# Designing a minibinder for a MarR family protein

The target is a MarR family protein from Eubacteriales.

Target sequence: MSAKDRTDELFGVLHYLKRARDLIPEIPGVPQGEFMMMHKIHCCLQEGECRGEQPGVKVSKLSARLGMSMPAVSQMLKSLQKKGLVTRTAATDDRRVVYVALTPAGEKIFSDAINRFLERVNAVAELFGEEKIQQITVLLEDLGRAMERVRKDQPEKF

Starting binder sequence: PSFSRQQFSFMADVLLEAAKSKDPRIRNLLLIFLRLIFLAFIEEEEDEEEEEEMLEEFEKKFEEISKLSQ

Computed backbone of the complex, before any changes:
Amino acid sequence: MSAKDRTDELFGVLHYLKRARDLIPEIPGVPQGEFMMMHKIHCCLQEGECRGEQPGVKVSKLSARLGMSMPAVSQMLKSLQKKGLVTRTAATDDRRVVYVALTPAGEKIFSDAINRFLERVNAVAELFGEEKIQQITVLLEDLGRAMERVRKDQPEKF
Amino acid sequence: PSFSRQQFSFMADVLLEAAKSKDPRIRNLLLIFLRLIFLAFIEEEEDEEEEEEMLEEFEKKFEEISKLSQ
């Protein structure tokens, strides 16, 4: 097999790998960045819900967790609030602290999207089969060992 | 963070959430998906710092999901 044939074959495999992104459902009217924000709010609320201590997630916590500036987070939350997907609440004891929570509509949209994703993953697992999933796992490990061996055979490249 | 890094982080978080389900049949598939998604988004990234951050997150998430699969 020539080097050109191997390169073409590799690009074909990479094309299939990009299709993994298609398993995440799109939500009409909710850009992916806003869905990512909703997911982070959901995750943070589960931490607080276990404690029962907070009416929502502090905007400062979302900013830190997402690596986004406070103004960028606030702008995205305003968009979600306008869509009825989140609520923003000032703390009772400090009006400068703002908490965010998903509305019932926001929870439903988020939950439905996650359930659709899980359904797609289960469908892929059923069609492909657990034996083939295990075989791919072994082949990826073998590929990793081959790549490491080539690296060791060329130590002058650092 | 770049668009590709944000997309990978989101997808990785969703895969970790899925791995917390009580369906062990799909755990190896979720690890395969994590690898596929990493490759798909790292290919688009040209910033070395963003690539390094994505790799670190990939390794952390891979370990977290693997531990849940045990």
């Amino acid at each position: 097999m020539s080097a050109k044939d191997r390169t073409d074959e590799l690009f074909g495999v990479l094309h299939y790998l990009k299709r993994a992104r298609d398993l995440i459902p799109e939500i009409p009217g909710v850009p992916q960045g806003e869905f990512m924000m909703m997911h982070k709010i959901h995750c943070c609320l589960q931490e607080g819900e276990c404690r029962g201590e907070q009416p929502g997630v502090k905007v400062s916590k979302l900013s830190a967790r997402l690596g986004m500036s406070m103004p960028a987070v606030s702008q995205m939350l305003k968009s979600l609030q306008k869509k009825g997907l989140v609520t923003r609440t000032a703390a009772t004891d400090d009006r400068r602290v703002v908490y965010v929570a998903l509305t019932p509509a926001g929870e439903k949209i988020f939950s439905d999207a996650i359930n659709r994703f899980l359904e797609r993953v289960n469908a892929v697992a059923e069609l492909f089969g657990e034996e083939k999933i295990q075989q791919i796992t072994v082949l990826l490990e073998d590929l990793g060992r081959a790549m490491e061996r080539v690296r060791k055979d060329q130590p002058e490249k650092f | 963070p770049s668009f590709s890094r944000q997309q990978f982080s989101f997808m990785a978080d969703v895969l970790l959430e899925a791995a917390k389900s009580k369906d062990p049949r799909i755990r190896n598939l979720l690890l395969i998906f994590l690898r596929l998604i990493f490759l798909a988004f790292i290919e688009e990234e040209e910033d070395e710092e963003e690539e390094e951050e994505m790799l670190e997150e990939f390794e952390k998430k891979f370990e977290e999901i693997s531990k849940l699969s045990q």

All structures and binding effects described here are predicted by computation, and none has been measured in a laboratory.

## 1. P1Y and N28L

What happens when the binder takes P1Y at its tip and N28L in helix 2?

Result: The mutant scores below the starting design. Y1 settles against target L66 and G67, which proline only grazed. L28 rests on target I133 and Q134, where asparagine brushed I133 and T137. The closer contacts do not explain the decline.

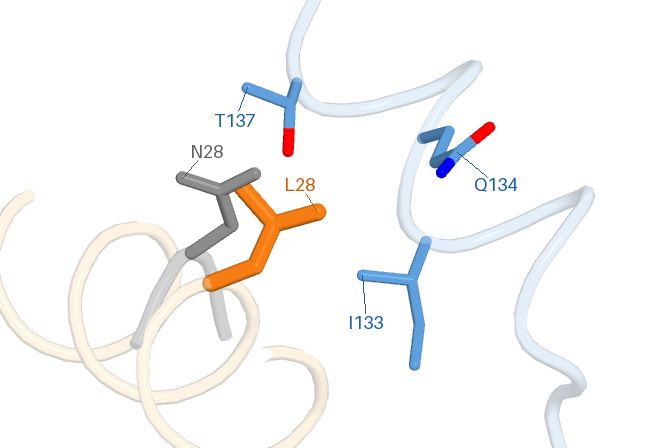
N28L beside target I133, Q134 and T137, with the old side chain gray, the new one orange and target residues blue. In every panel, a dashed line is a polar contact in that particular model; the text counts only contacts that most of the models share.

## 2. D13P and L36M

How does the binder respond to D13P in helix 1 and L36M in helix 2?

Result: The pair is computed to be strongly unfavorable. D13 lay against target H39 and formed a salt bridge with K40, while binder L36 met target L17. The mutant cannot be placed reliably. Proline removes the charge and may disrupt the helix, but neither substitution is tested alone.

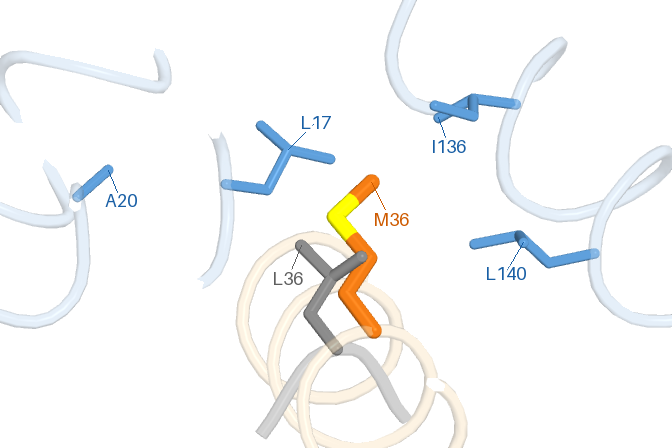
L36M with target L17, A20, I136 and L140.

## 3. Q6D, E17F and L30I

What do Q6D and E17F in helix 1 do alongside L30I in helix 2?

Result: Together they score below the starting design. F17 lies against target H39, H42 and I114, where glutamate made only glancing contacts, and D6 merely skims target M36 and L66. Meanwhile, I30 holds target V121 more loosely than leucine did, and binder V14 loses target I24. These nonpolar losses may outweigh the new ring.

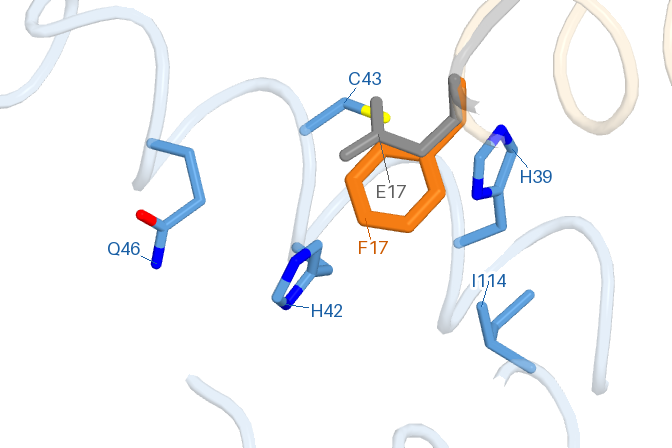
E17F with target H39, H42, C43, Q46 and I114.

## 4. K22Q

Does K22Q, in the loop between the first two helices, make a difference?

Result: This mutant scores above the starting design and becomes the best design so far. Lysine had no stable partner, whereas glutamine rests on target L118, perhaps because a neutral side chain sits more easily beside leucine. Binder M11 also gains target P25 and F117, although some other contacts lapse, so the benefit may extend beyond the loop.

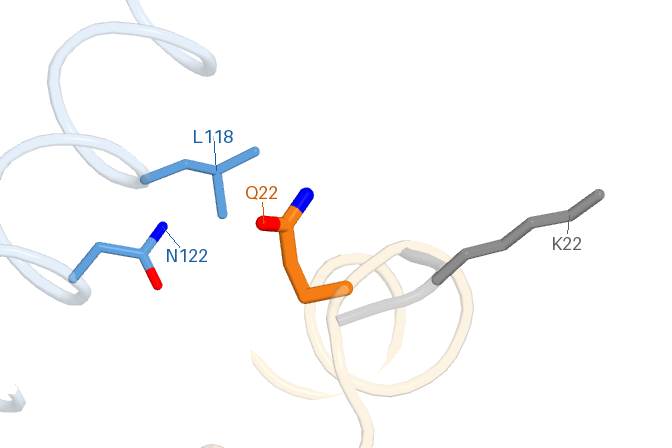
K22Q with target L118 and N122.

## 5. F10M

What follows when F10M replaces a ring in helix 1 with a flexible chain?

Result: The mutant scores about level with the best design so far and is not kept. Methionine retains target F35, M36 and H39 but gives up I24 and P25. A nonpolar side chain seems sufficient here, aromatic or not.

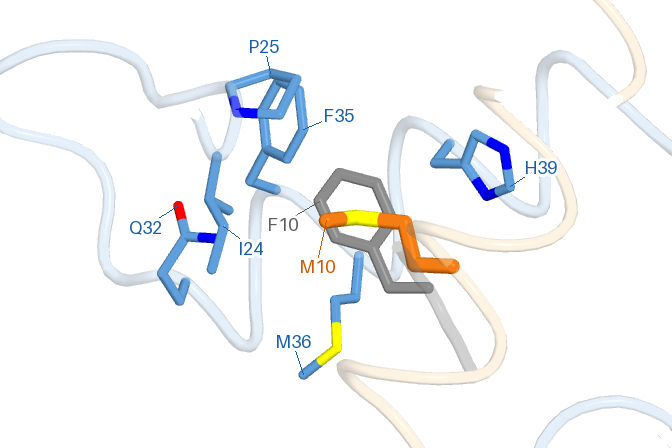
F10M with target I24, P25, Q32, F35, M36 and H39.

## 6. I32M and E43D

How do two conservative substitutions in helix 2, I32M and E43D, fare?

Result: They are computed to be unfavorable. M32 meets target I136 just as isoleucine did, but D43 loses the salt bridge that glutamate made with target K18. Aspartate is one carbon shorter and may not reach, though its share of the decline is uncertain.

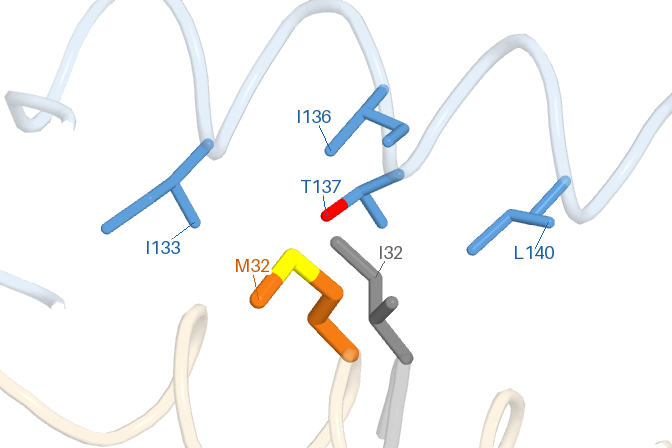
I32M with target I133, I136, T137 and L140.

## 7. Q6E and L29E

What comes of adding two glutamates, Q6E in helix 1 and L29E in helix 2?

Result: The mutant scores far below the best design so far. E6 draws closer to target M36, but E29 keeps only I133 of leucine's partners, target V124, A125 and I133. The binder also shifts position. A likely cause is the new charge on a nonpolar patch, close to the similarly charged target E130.

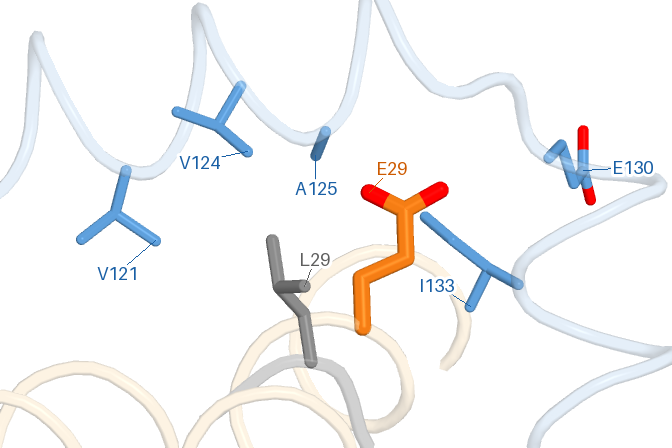
L29E with target V121, V124, A125, E130 and I133.

## 8. Q22W

What does Q22W, a large aromatic residue in the loop, bring?

Result: The substitution is computed to be highly unfavorable. Glutamine touched target L118, while tryptophan finds no lasting contact. Its bulk may suit the loop poorly, since one lost contact hardly explains so large a drop.

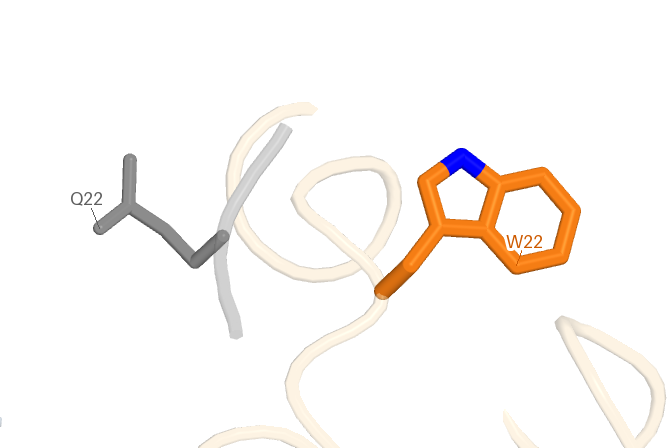
Q22W, with the old binder overlaid on the new pose and no target residue near enough to draw.

## 9. F10M and V14I

What if F10M is combined with V14I, one helical turn away?

Result: Scoring above the best design so far, this mutant takes its place with both substitutions. M10 again releases target I24 and P25. I14 keeps valine's partners, target H39, I114 and F117, and adds P25. Because F10M alone was neutral, the gain points to V14I, at least in this pairing. Its extra carbon may fill space the ring vacated.

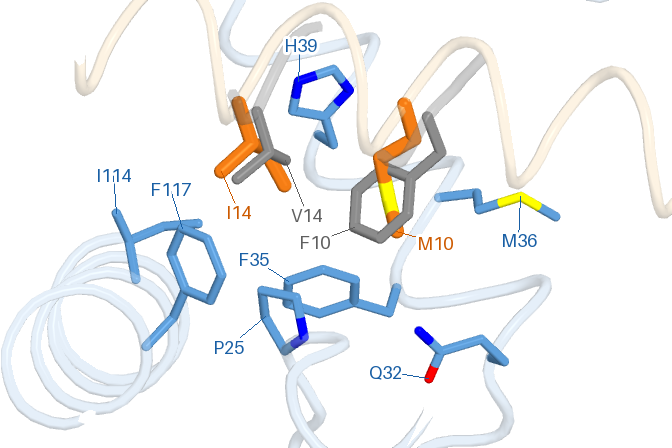
F10M and V14I with target P25, Q32, F35, M36, H39, I114 and F117.

## 10. M11Y

How does M11Y in helix 1 compare?

Result: It scores below the best design so far. Methionine spanned target I24, P25 and F117. Tyrosine keeps the first two and hydrogen-bonds to target Q32, but leaves F117. A flexible chain seems to bridge this nonpolar surface better than a rigid ring.

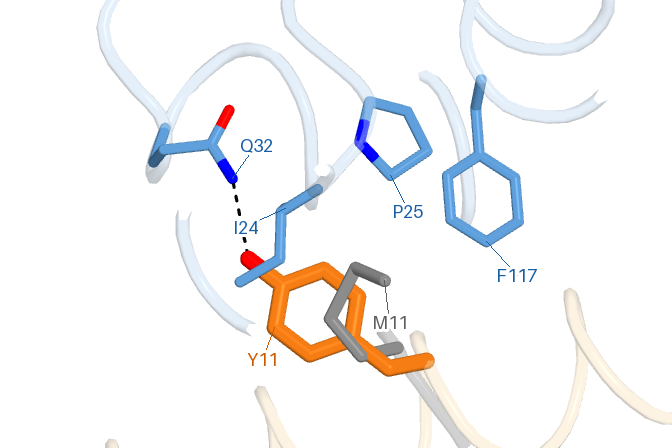
M11Y with target I24, P25, Q32 and F117.

## 11. M11Y and N28K

And if M11Y is accompanied by N28K in helix 2?

Result: This combination is computed to be strongly unfavorable. Of methionine's partners, Y11 retains only target I24, and its bond to Q32 is absent. K28 trades asparagine's contact with target T137 for a hydrogen bond to Q134. The drop exceeds that of M11Y alone, but may reflect a poorer seat for tyrosine in this combination.

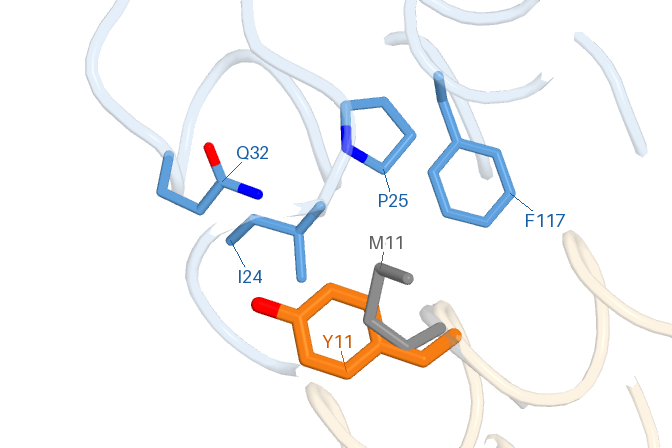
M11Y in the double mutant, with target I24, P25, Q32 and F117.

## 12. E17K, F33I and E45V

What is the effect of E17K in helix 1, F33I in helix 2 and E45V in the following loop?

Result: The trio is computed to be favorable, and all three enter the best design so far. K17 brushes target C43 and Q46, where glutamate had no stable partner. I33 keeps target L23 and V121 but loses V124, and position 45 stays out of contact. Elsewhere, binder D13 gains a hydrogen bond to target H39, while binder I37 and F41 gain target A20 and R21, respectively. Helix 2 may sit better, though no single substitution can be credited.

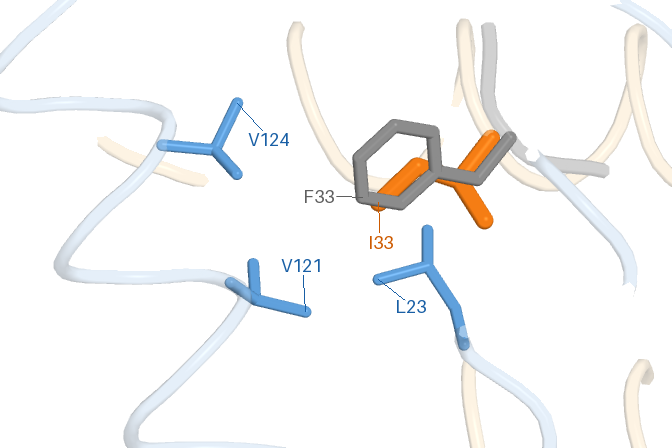
F33I with target L23, V121 and V124.

## 13. A40G

How much does one methyl group matter, as in A40G in helix 2?

Result: The mutant scores far below the best design so far. Alanine nestled against target R21, with a backbone hydrogen bond joining them, and glycine keeps neither interaction. Binder D13 also loses its bond to target H39. Glycine's flexibility probably loosens the helix, adding to the cost of the missing methyl.

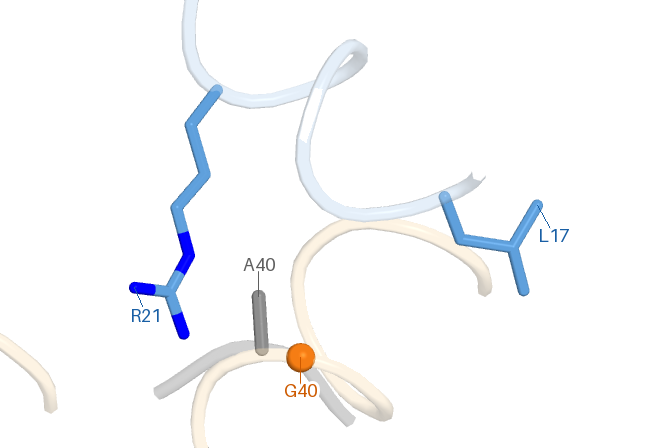
A40G with target L17 and R21.

## 14. M11L and L15V

What happens with two nonpolar exchanges in helix 1, M11L and L15V?

Result: The computed effect is very unfavorable. Both positions still touch target F117, but L11 loses methionine's contacts with target I24 and P25. As with tyrosine, incomplete coverage of this patch may be costly, although the smaller V15 could also contribute.

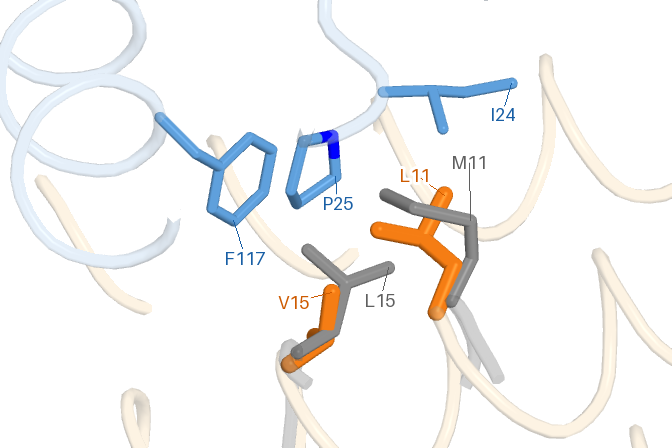
M11L and L15V with target I24, P25 and F117.

## 15. R25T, N28K and E63K

Where do R25T and N28K in helix 2, plus E63K in helix 3, leave the design?

Result: The mutant scores about the same as the best design so far, which stands. T25 stays against target E130 and adds a hydrogen bond to it. K28 bonds to target Q134, as asparagine does in this design, and position 63 remains unengaged. These polar exchanges appear to preserve what was there.

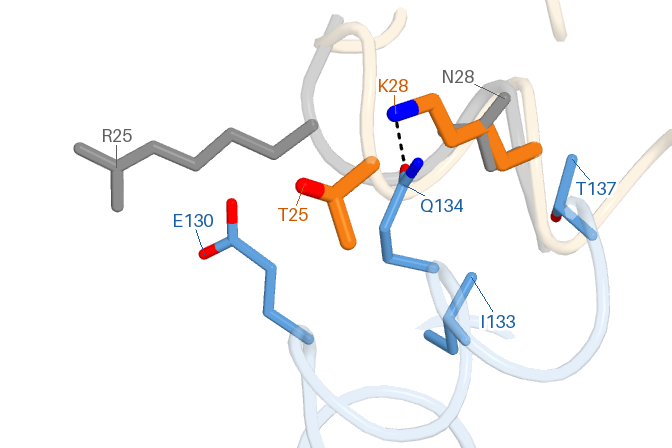
N28K and R25T with target E130, I133, Q134 and T137.

## 16. D23S, A40G and F41M

What about D23S in the first loop, with A40G and F41M in helix 2?

Result: This mutant falls far below the best design so far, and the binder shifts position. G40 leaves target R21 and only grazes L14 and L17. M41 loses phenylalanine's contacts with target R21 and I24, while position 23 has no stable partner before or after. A40G was very costly alone, so it may account for much of the drop.

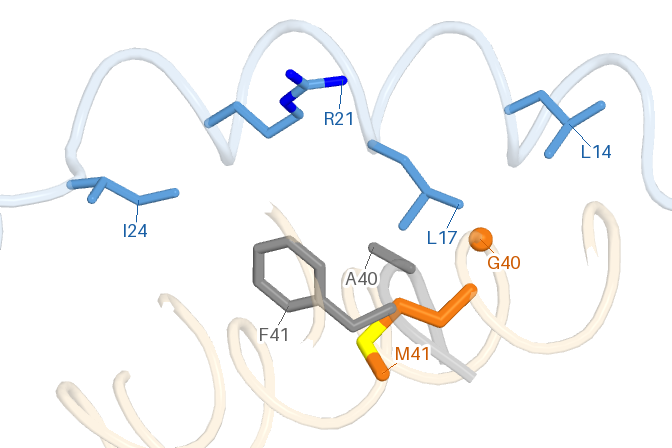
A40G and F41M with target L14, L17, R21 and I24.

## 17. R25T

What does R25T do on its own?

Result: It is computed to be roughly neutral and is not adopted. Threonine again keeps arginine's contact with target E130 and adds a hydrogen bond, suggesting that a positive charge is unnecessary here. Binder Q22 loses target L118 with no net penalty, so that contact alone seems unlikely to explain the loop's preference for glutamine.

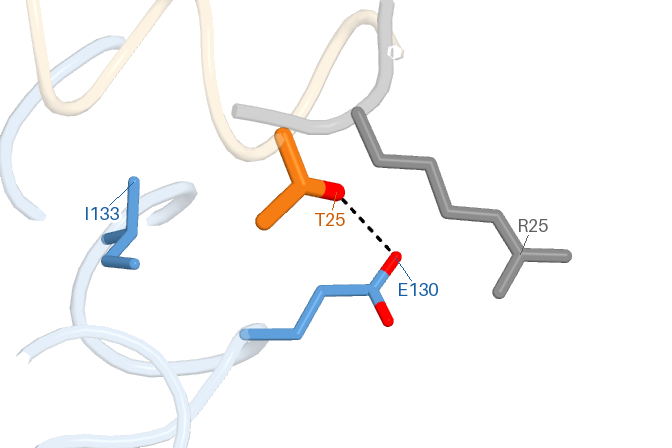
R25T with target E130 and I133.

## 18. L39K, F41S and E44A

How do L39K, F41S and E44A, late in helix 2, change matters?

Result: The mutant scores below the best design so far. Position 39 has no stable contact either way. S41 loses the ring's hold on target R21 and I24, and A44 cannot form glutamate's salt bridge with R21. Removing both partners of this arginine plausibly explains the decline.

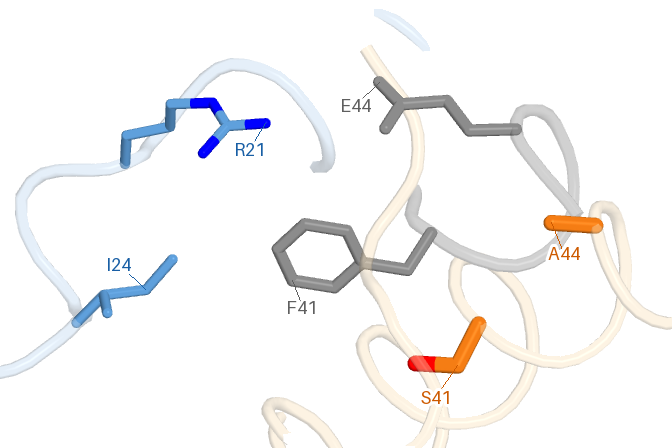
F41S and E44A with target R21 and I24.

## What does this target want from a binder?

The best design overall is mutant 12, carrying F10M, V14I, E17K, K22Q, F33I and E45V. It scores far above the starting design, and its interface is predicted with confidence.

Final binder sequence: PSFSRQQFSMMADILLKAAKSQDPRIRNLLLIILRLIFLAFIEEVEDEEEEEEMLEEFEKKFEEISKLSQ

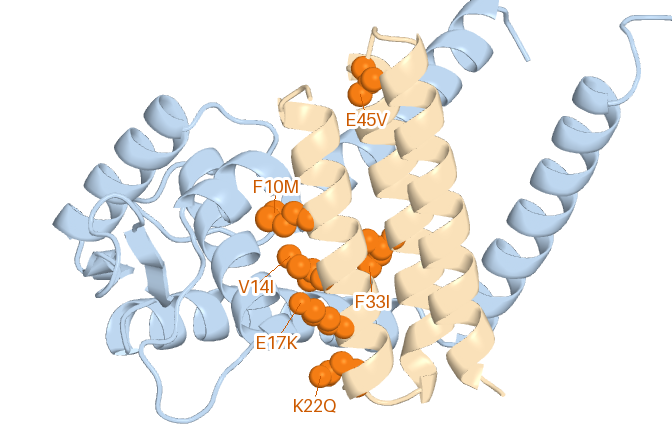
The whole final complex, with the target pale blue, the binder pale orange and side chains that differ from the start as orange spheres.

In helix 1, the predictions favor nonpolar side chains that bridge several target residues. Binder M11 spans target I24, P25 and F117, while binder I14 reaches target P25, H39, I114 and F117. Position 10 accepts methionine or phenylalanine against target F35, M36 and H39, and binder D13 supplies a polar partner for H39. In the loop, glutamine is favored at position 22 over lysine or tryptophan.

In helix 2, the predictions favor leucine at 29, on target V121, V124, A125 and I133, supported by nonpolar residues at 32, 33 and 37. Target R21 is best served by binder A40, F41 and E44, which together provide close packing, a backbone hydrogen bond and a salt bridge. Binder positions 25 and 28 can tolerate some polar exchanges.

The predictions argue against glycine at 40, tryptophan at 22 and tyrosine at 11. On evidence from combined substitutions only, they also discourage proline at 13, leucine at 11, a negative charge at 29 and shortening the glutamates at 43 and 44.